Interviewer: What is the target?

Designer: A DUF6143 family protein from Clostridium, possibly just one domain of it. The site combines hydrophobic strand residues with loops and the chain's C-terminal end.

Interviewer: The target sequence is: MGNGSNAWAALVNPKNSGKDLFVNVFTISNFSSSTIKAEIWLNTRPPGNPAISSFVSPANTALCPPPKPKVLLEYVQSTHGIPCGGVNIYDRIVPPNTTIVSEEDGKFIIPAGGNFSLFLRSANNELINNNVAFGWWKKQVKF

The starting nanobody is: QVQLQESGGGLVQPGGSLRLSCAASGTTLSNNQLGWYRQAPGKERELVASIFPGDKTYYAESVEGRFTISRDNVKNTLYLQMNSLKPEDTAMYYCRDLRYQSWGQGTQVTVSS

Structure prediction before any mutation:
């Protein structure tokens, strides 16, 4: 089977946020007929040009410098690339027509400038049809 | 009460090696996400290396191949082996238990000829 389209979604903690990001839970729903292999990556450079799901830009462009970004949800629905850098901490198998829930309970912590990325791959050229959701909390970094 | 104590810093010539230790009390370090950070004068504290549950590791690009993070669960101690040290590695080094948001007091590393 050749490489099919890969997808990914990431929680991104922007540089200079001043916060640590605690991953609580994620879900992956597989609406495809084939199994999805989900690779869980920390601090990787995922492929492609991401869209931003939950970013809110200030309407007031008179601010200088702009407000610090808090948390971004970035994703690419289709790419042929693979993650570059970072560390793959574990994998999950998502059978067809199944939703998995992975309870992390704050075990993986993303400092400013890092990310928690789900890289989704399929063994065929058919489009994978999936949904991903994240639960997280954040704490101010104190020295 | 979690307490972390770094040791092993000092003055070393370029190309030299040091091994930093971080002893923990009030917690066990097993299966926690731990890290070594450093702060040079006038700069922000930066991540140098991390060790994750399951013992996978991550290194900043500037130290990869030269530094090795490890832990000894029996001694409840986190280590940083630093080889091929450069003047740019001069900084105060801190260990951190990210689960509990705990920092050590730091140990100074100075690389100078």
């Amino acid at each position: 089977m050749g490489n099919g389209s890969n997808a990914w979604a990431a929680l991104v903690n922007p540089k200079n946020s001043g916060k640590d990001l605690f991953v609580n839970v994620f879900t992956i729903s597989n609406f495809s007929s084939s199994t999805i292999k989900a690779e869980i990556w920390l601090n990787t450079r995922p492929p492609g040009n991401p869209a931003i799901s939950s970013f809110v830009s200030p309407a007031n462009t008179a601010l200088c410098p702009p407000p610090k970004p808090k948390v971004l949800l970035e994703y690419v629905q289709s790419t042929h690339g693979i993650p570059c850098g970072g560390v793959n901490i574990y994998d999950r198998i998502v059978p067809p027509n199944t939703t998995i829930v992975s309870e992390e309970d704050g075990k993986f912590i993303i400092p400013a400038g890092g990310n928690f990325s789900l890289f989704l791959r399929s063994a065929n050229n058919e489009l994978i049809n999936n949904n991903v959701a994240f639960g997280w909390w954040k704490k101010q970094v104190k020295f | 009460q979690v307490q972390l104590q770094e040791s092993g810093g000092g003055l070393v010539q370029p190309g030299g090696s040091l091994r930093l230790s971080c002893a923990a009390s009030g917690t066990t370090l097993s299966n926690n996400q731990l890290g070594w950070y450093r702060q040079a004068p006038g700069k922000e504290r930066e991540l140098v290396a991390s060790i994750f549950p399951g013992d996978k590791t991550y290194y900043a690009e500037s130290v990869e191949g030269r530094f090795t993070i490890s832990r000894d669960n029996v001694k409840n101690t986190l280590y940083l082996q630093m080889n091929s040290l450069k003047p740019e590695d001069t900084a105060m080094y801190y260990c951190r238990d990210l689960r509990y948001q705990s920092w050590g007091q730091g140990t100074q590393v100075t690389v100078s000829s």

How should I read the results?

Designer: All structures and outcomes are computed, not measured, with each effect inferred by comparing modelled interfaces. Numbering is sequential along each chain. Every candidate is built on and compared with the reference, the best design so far.

Interviewer: What does Phe52Ser/Thr57Asn/Leu98Asn do to the nanobody?

Designer: In CDR2, Phe52 rests against target Leu42, Val87 and Phe108, while Thr57 grazes Val87. In CDR3, Leu98 meets target Ile109. Computed binding goes down, and no reliable pose emerges. Small polar replacements probably leave those hydrophobic residues poorly covered.

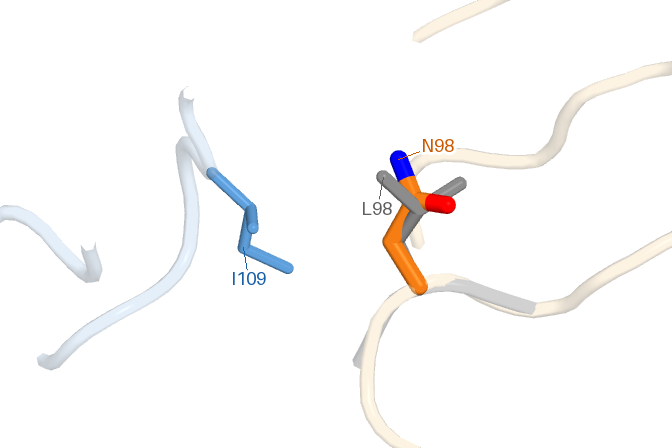
Leu98Asn on the reference pose near target Ile109, with the old side chain gray, the new orange and the target blue. Dashes in these pictures mark polar contacts in a single prediction; the description keeps to bonds found in a majority of the models.

Interviewer: And Pro53Asn/Leu98Ile/Arg99Pro?

Designer: Besides Leu98's contact, Pro53 in CDR2 touches target Lys107 and Phe108, and Arg99 in CDR3 hydrogen-bonds to target Asp105's backbone. Predicted affinity decreases. The placement is uncertain, but proline cannot donate that bond and may distort the loop.

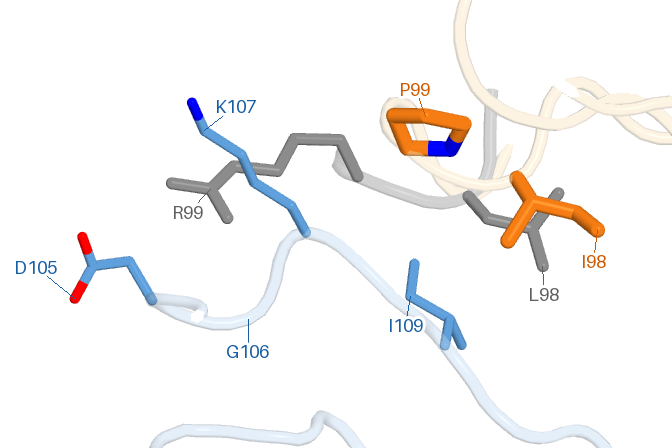
Arg99Pro and Leu98Ile near target Asp105, Lys107 and Ile109.

Interviewer: What about Gln33Tyr/Phe52Tyr/Tyr58Asn?

Designer: Gln33 in CDR1 lies against target Ile109 and hydrogen-bonds to its backbone. Phe52 covers the Leu42 patch, and Tyr58 in CDR2 meets target Asn43 and Gly86. This candidate is inferior by the score, with no dependable pose. Losing Gln33's bond or the ring at 58 could explain it.

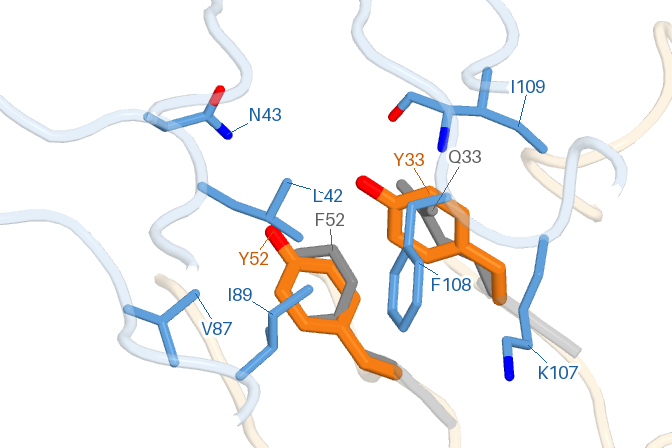
Gln33Tyr and Phe52Tyr on the reference pose near target Leu42, Phe108 and Ile109.

Interviewer: How about Phe52Tyr/Lys56Ile/Tyr58Trp?

Designer: Along with those two rings, this replaces CDR2's Lys56, which touches target Val87 and hydrogen-bonds to Asn88's backbone. Predicted affinity increases, making this the reference.

Tyr52 keeps target Leu42 and Phe108 and hydrogen-bonds to Asn43. Ile56 gives up the backbone bond but contacts Val87 and Ile89, while Trp58 retains Asn43 and Gly86. Fuller hydrophobic coverage may help, though no single change can be credited.

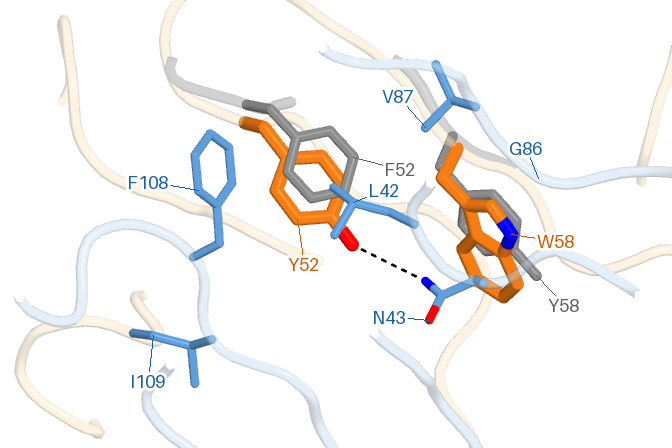
Phe52Tyr and Tyr58Trp near target Leu42, Asn43, Gly86 and Phe108.

Interviewer: What follows from Ile56Thr/Thr57His/Arg96Met?

Designer: Ile56 covers target Val87 and Ile89, Thr57 brushes Val87, and Arg96 in CDR3 forms a salt bridge with target Asp20. Computed binding goes down sharply. The pose is unresolved, but threonine offers less hydrophobic surface and methionine cannot pair with a charge.

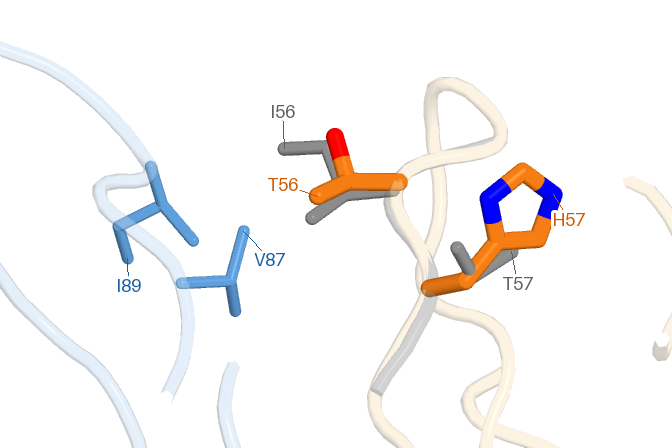
Ile56Thr and Thr57His on the reference pose near target Val87 and Ile89.

Interviewer: And Tyr52Asn/Pro53Ser/Arg99Gln?

Designer: Tyr52 engages target Leu42, Phe108 and Asn43. Pro53 touches Lys107, and Arg99 now only skims Gly106 and Ile109. The candidate is predicted to bind far more weakly. No clear pose forms, perhaps because CDR2 loses both an aromatic ring and proline's rigidity.

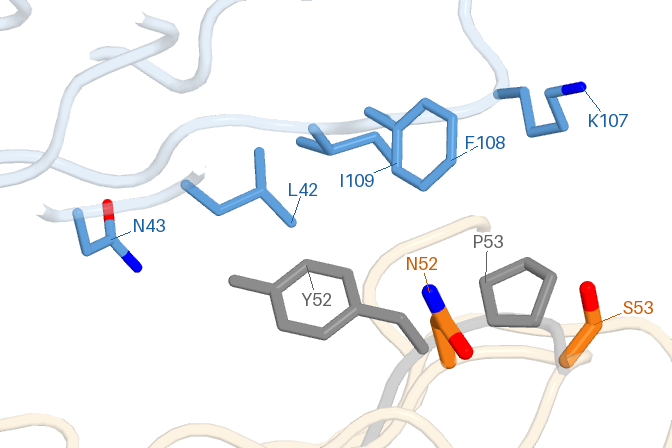
Tyr52Asn and Pro53Ser on the reference pose near target Leu42, Lys107 and Phe108.

Interviewer: What of Tyr52Ile/Pro53Leu/Arg96Asn?

Designer: These positions face target Leu42 and Phe108, Lys107, and Asp20, respectively. The combination is predicted to impair binding greatly, leaving the placement unsettled. Isoleucine is hydrophobic but may not replace a flat ring, and asparagine cannot make the salt bridge.

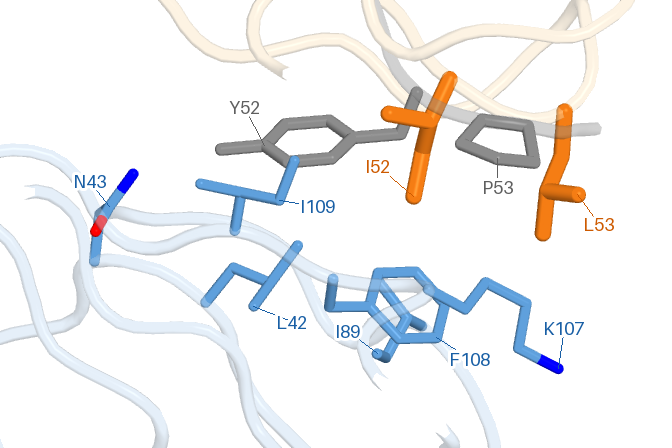
Tyr52Ile and Pro53Leu on the reference pose near target Leu42, Lys107 and Phe108.

Interviewer: How does Tyr52Trp/Trp58Ser/Arg96Tyr fare?

Designer: Tyr52 and Trp58 both meet target Asn43, while Arg96 pairs with Asp20. Predicted affinity decreases steeply, without a trustworthy pose. Tryptophan might crowd position 52, and serine probably leaves a gap at 58.

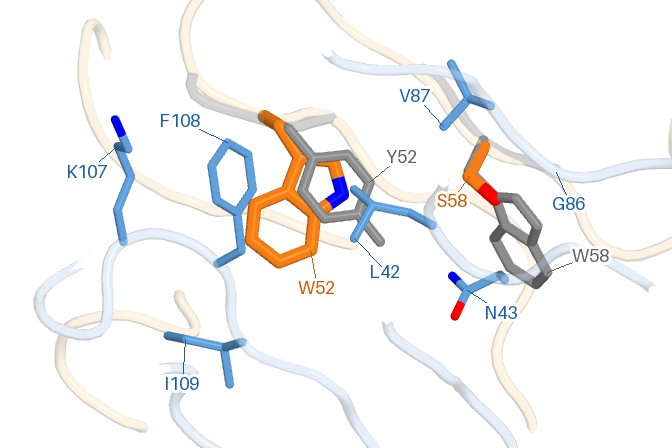
Tyr52Trp and Trp58Ser on the reference pose near target Leu42, Asn43 and Gly86.

Interviewer: And Tyr52Gln/Pro53Ala/Arg99Ser?

Designer: Tyr52 and Pro53 sit by target Phe108 and Lys107, and Arg99 makes only glancing contact. By the score, this is far inferior. The new contacts are uncertain, but the missing ring is again a suspect.

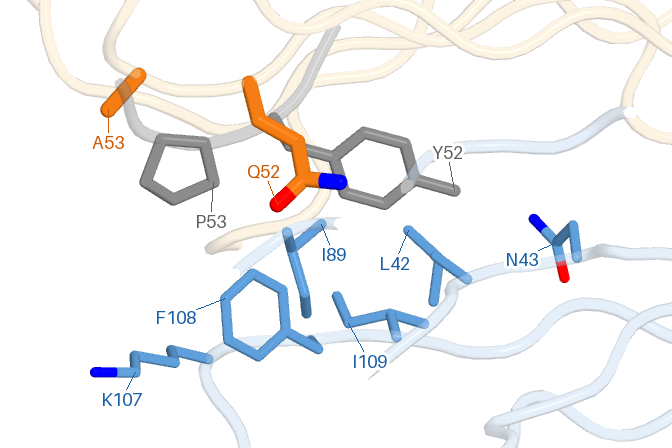
Tyr52Gln and Pro53Ala near target Leu42, Lys107 and Phe108.

Interviewer: What happens with Gln33Met/Pro53Tyr/Leu98Thr?

Designer: Gln33 and Leu98 both contact target Ile109, with Pro53 on Lys107. Computed binding goes down a long way, and the model settles on no pose. Methionine cannot reproduce glutamine's backbone bond, and threonine probably covers less of Ile109.

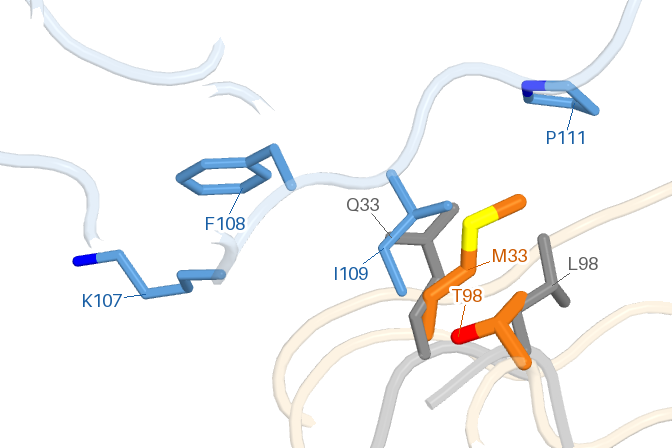
Gln33Met and Leu98Thr on the reference pose near target Phe108 and Ile109.

Interviewer: And Gln33Met/Tyr52Ile/Pro53Asp?

Designer: Between them, the old residues touch target Lys107, Phe108 and Ile109, plus Leu42 and Asn43. Much weaker binding is predicted, with no credible placement. Aspartate could complement Lys107, but any benefit may be swamped by the changes at 33 and 52.

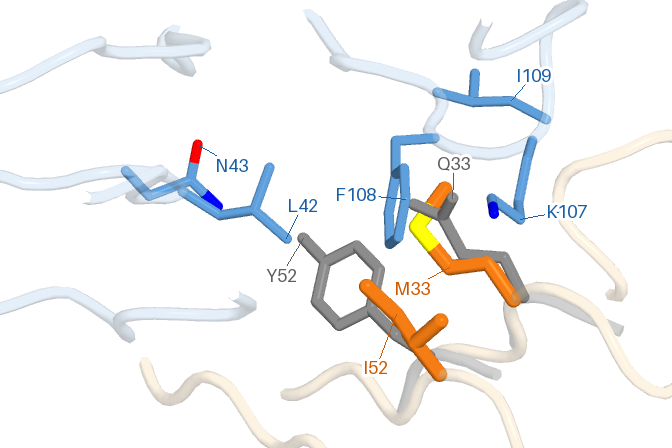
Gln33Met and Tyr52Ile on the reference pose near target Leu42, Phe108 and Ile109.

Interviewer: What about Ile56Tyr/Arg96His/Leu98Arg?

Designer: Ile56 meets target Val87 and Ile89, Arg96 meets Asp20, and Leu98 meets Ile109. Predicted affinity decreases greatly. The pose is doubtful, though a charge beside hydrophobic Ile109 is a plausible cost.

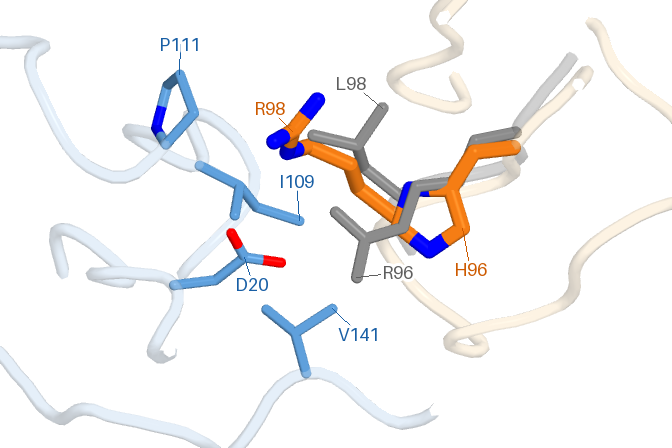
Leu98Arg and Arg96His near target Asp20 and Ile109.

Interviewer: And Arg96Leu/Leu98Tyr/Arg99Ser?

Designer: All are in CDR3, contacting target Asp20, Ile109 and, faintly, Gly106. The changes are predicted to impair binding severely, and no firm pose results. Leucine may leave Asp20 short of a polar partner.

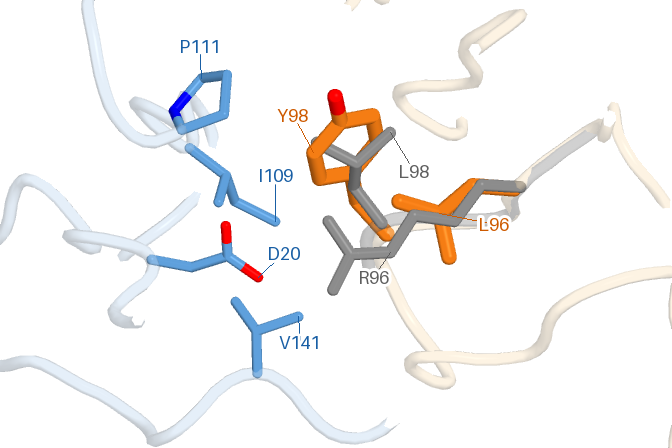
Leu98Tyr and Arg96Leu on the reference pose near target Asp20 and Ile109.

Interviewer: What does Gly54Arg/Arg96Tyr/Leu98Phe do?

Designer: Gly54 in CDR2 has no consistent contact, while Arg96 pairs with target Asp20 and Leu98 touches Ile109. This candidate is predicted to bind more tightly and becomes the reference.

Arg54 hydrogen-bonds to target Ile89's backbone, Tyr96 hydrogen-bonds to Asp20, and Phe98 lies against Ile109. The nanobody's Gln101 also gains a bond to target Lys139's backbone, and its Trp103 reaches Val141. So the salt bridge is dispensable here, perhaps because tyrosine still satisfies Asp20. Arg96Tyr also appears in an earlier, inferior candidate, so the accompanying changes matter.

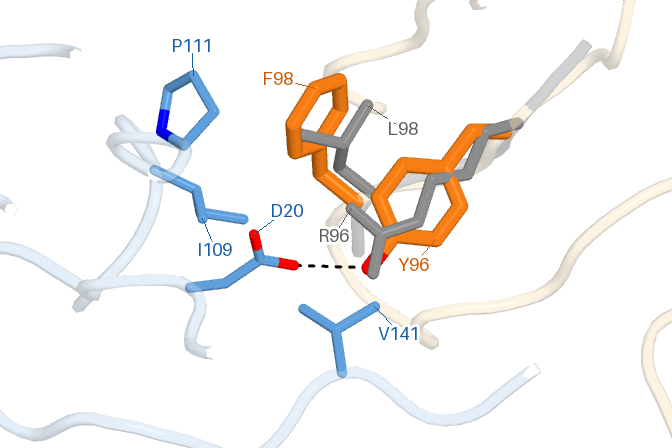
Leu98Phe and Arg96Tyr near target Asp20, Ile109 and Val141.

Interviewer: And Asn32Arg/Pro53Glu/Thr57Ala?

Designer: Asn32 in CDR1 has no lasting contact, Pro53 now just grazes target Lys107 and Phe108, and Thr57 brushes Val87. Computed binding goes up, and all three changes carry forward.

Glu53 lies along target Lys107 and forms a salt bridge with it. Arg32 finds no stable partner, and Ala57 still only skims Val87. The charge pair is the likeliest explanation, although it is not tested alone.

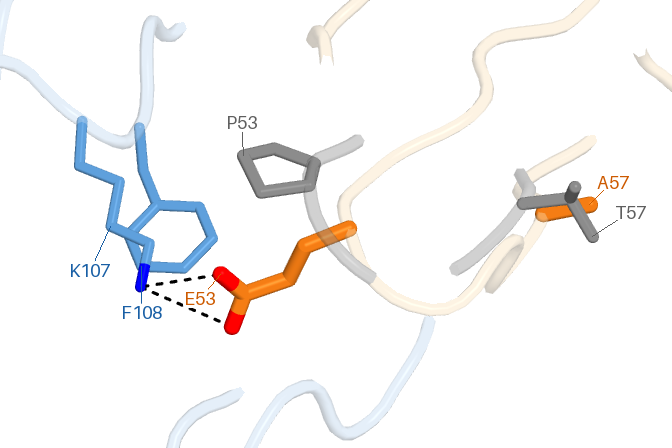
Pro53Glu and Thr57Ala near target Lys107 and Phe108.

Interviewer: What about Gln33Leu/Tyr52Met/Tyr96Asn?

Designer: Gln33 bonds to target Ile109's backbone, Tyr52 now contacts just Leu42, and Tyr96 bonds to Asp20. Predicted affinity decreases sharply, so the reference stands. The pose is unreliable, but leucine lacks glutamine's amide, methionine lacks a ring, and asparagine may fall short of Asp20.

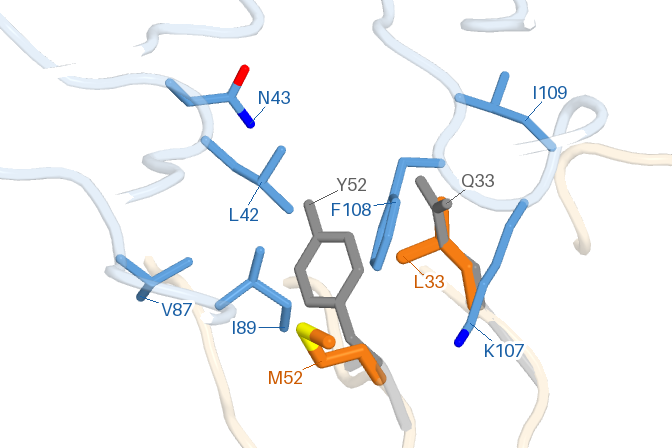
Tyr52Met and Gln33Leu on the reference pose near target Leu42, Phe108 and Ile109.

Interviewer: Which design comes out best?

Designer: The one combining Phe52Tyr/Lys56Ile/Tyr58Trp, Gly54Arg/Arg96Tyr/Leu98Phe and Asn32Arg/Pro53Glu/Thr57Ala. It is far superior to the start by the score, though its predicted interface is only moderately confident.

Its sequence is: QVQLQESGGGLVQPGGSLRLSCAASGTTLSNRQLGWYRQAPGKERELVASIYERDIAWYAESVEGRFTISRDNVKNTLYLQMNSLKPEDTAMYYCYDFRYQSWGQGTQVTVSS

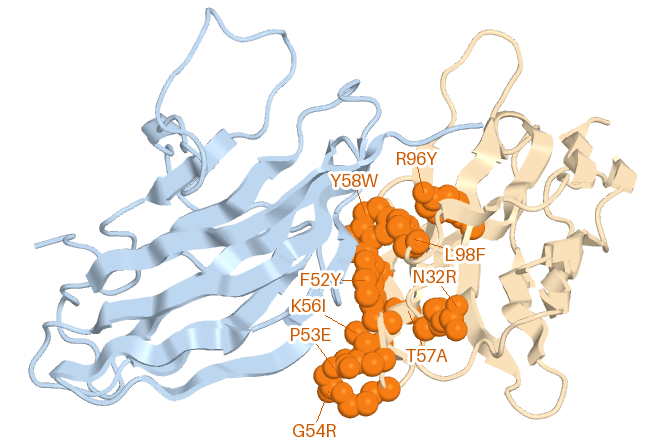
The final complex, with the target pale blue, the nanobody pale orange and changed side chains as orange spheres.

Interviewer: So what does this target want from a binder?

Designer: The predictions favor hydrophobic coverage supported by well-placed polar bonds. That means aromatic rings at nanobody positions 52 and 58, against target Leu42 and the Asn43, Gly86 and Val87 surface, isoleucine at 56 against Val87 and Ile89, and a nonpolar side chain such as phenylalanine at 98 against Ile109.

Among polar contacts, they favor Gln33 and Arg54 reaching the backbones of target Ile109 and Ile89, Glu53 opposite Lys107, and a long hydrogen-bond donor at 96 for Asp20. The unchanged Gln101 and framework residues Arg45 and Trp103 hold the target's end, from Lys139 to Phe143.

They disfavor replacing Gln33, removing the rings at 52 or 58, putting small polar or charged residues at 98, and leaving Asp20 without a partner at 96. Since every candidate combines changes, each single-position preference remains an inference.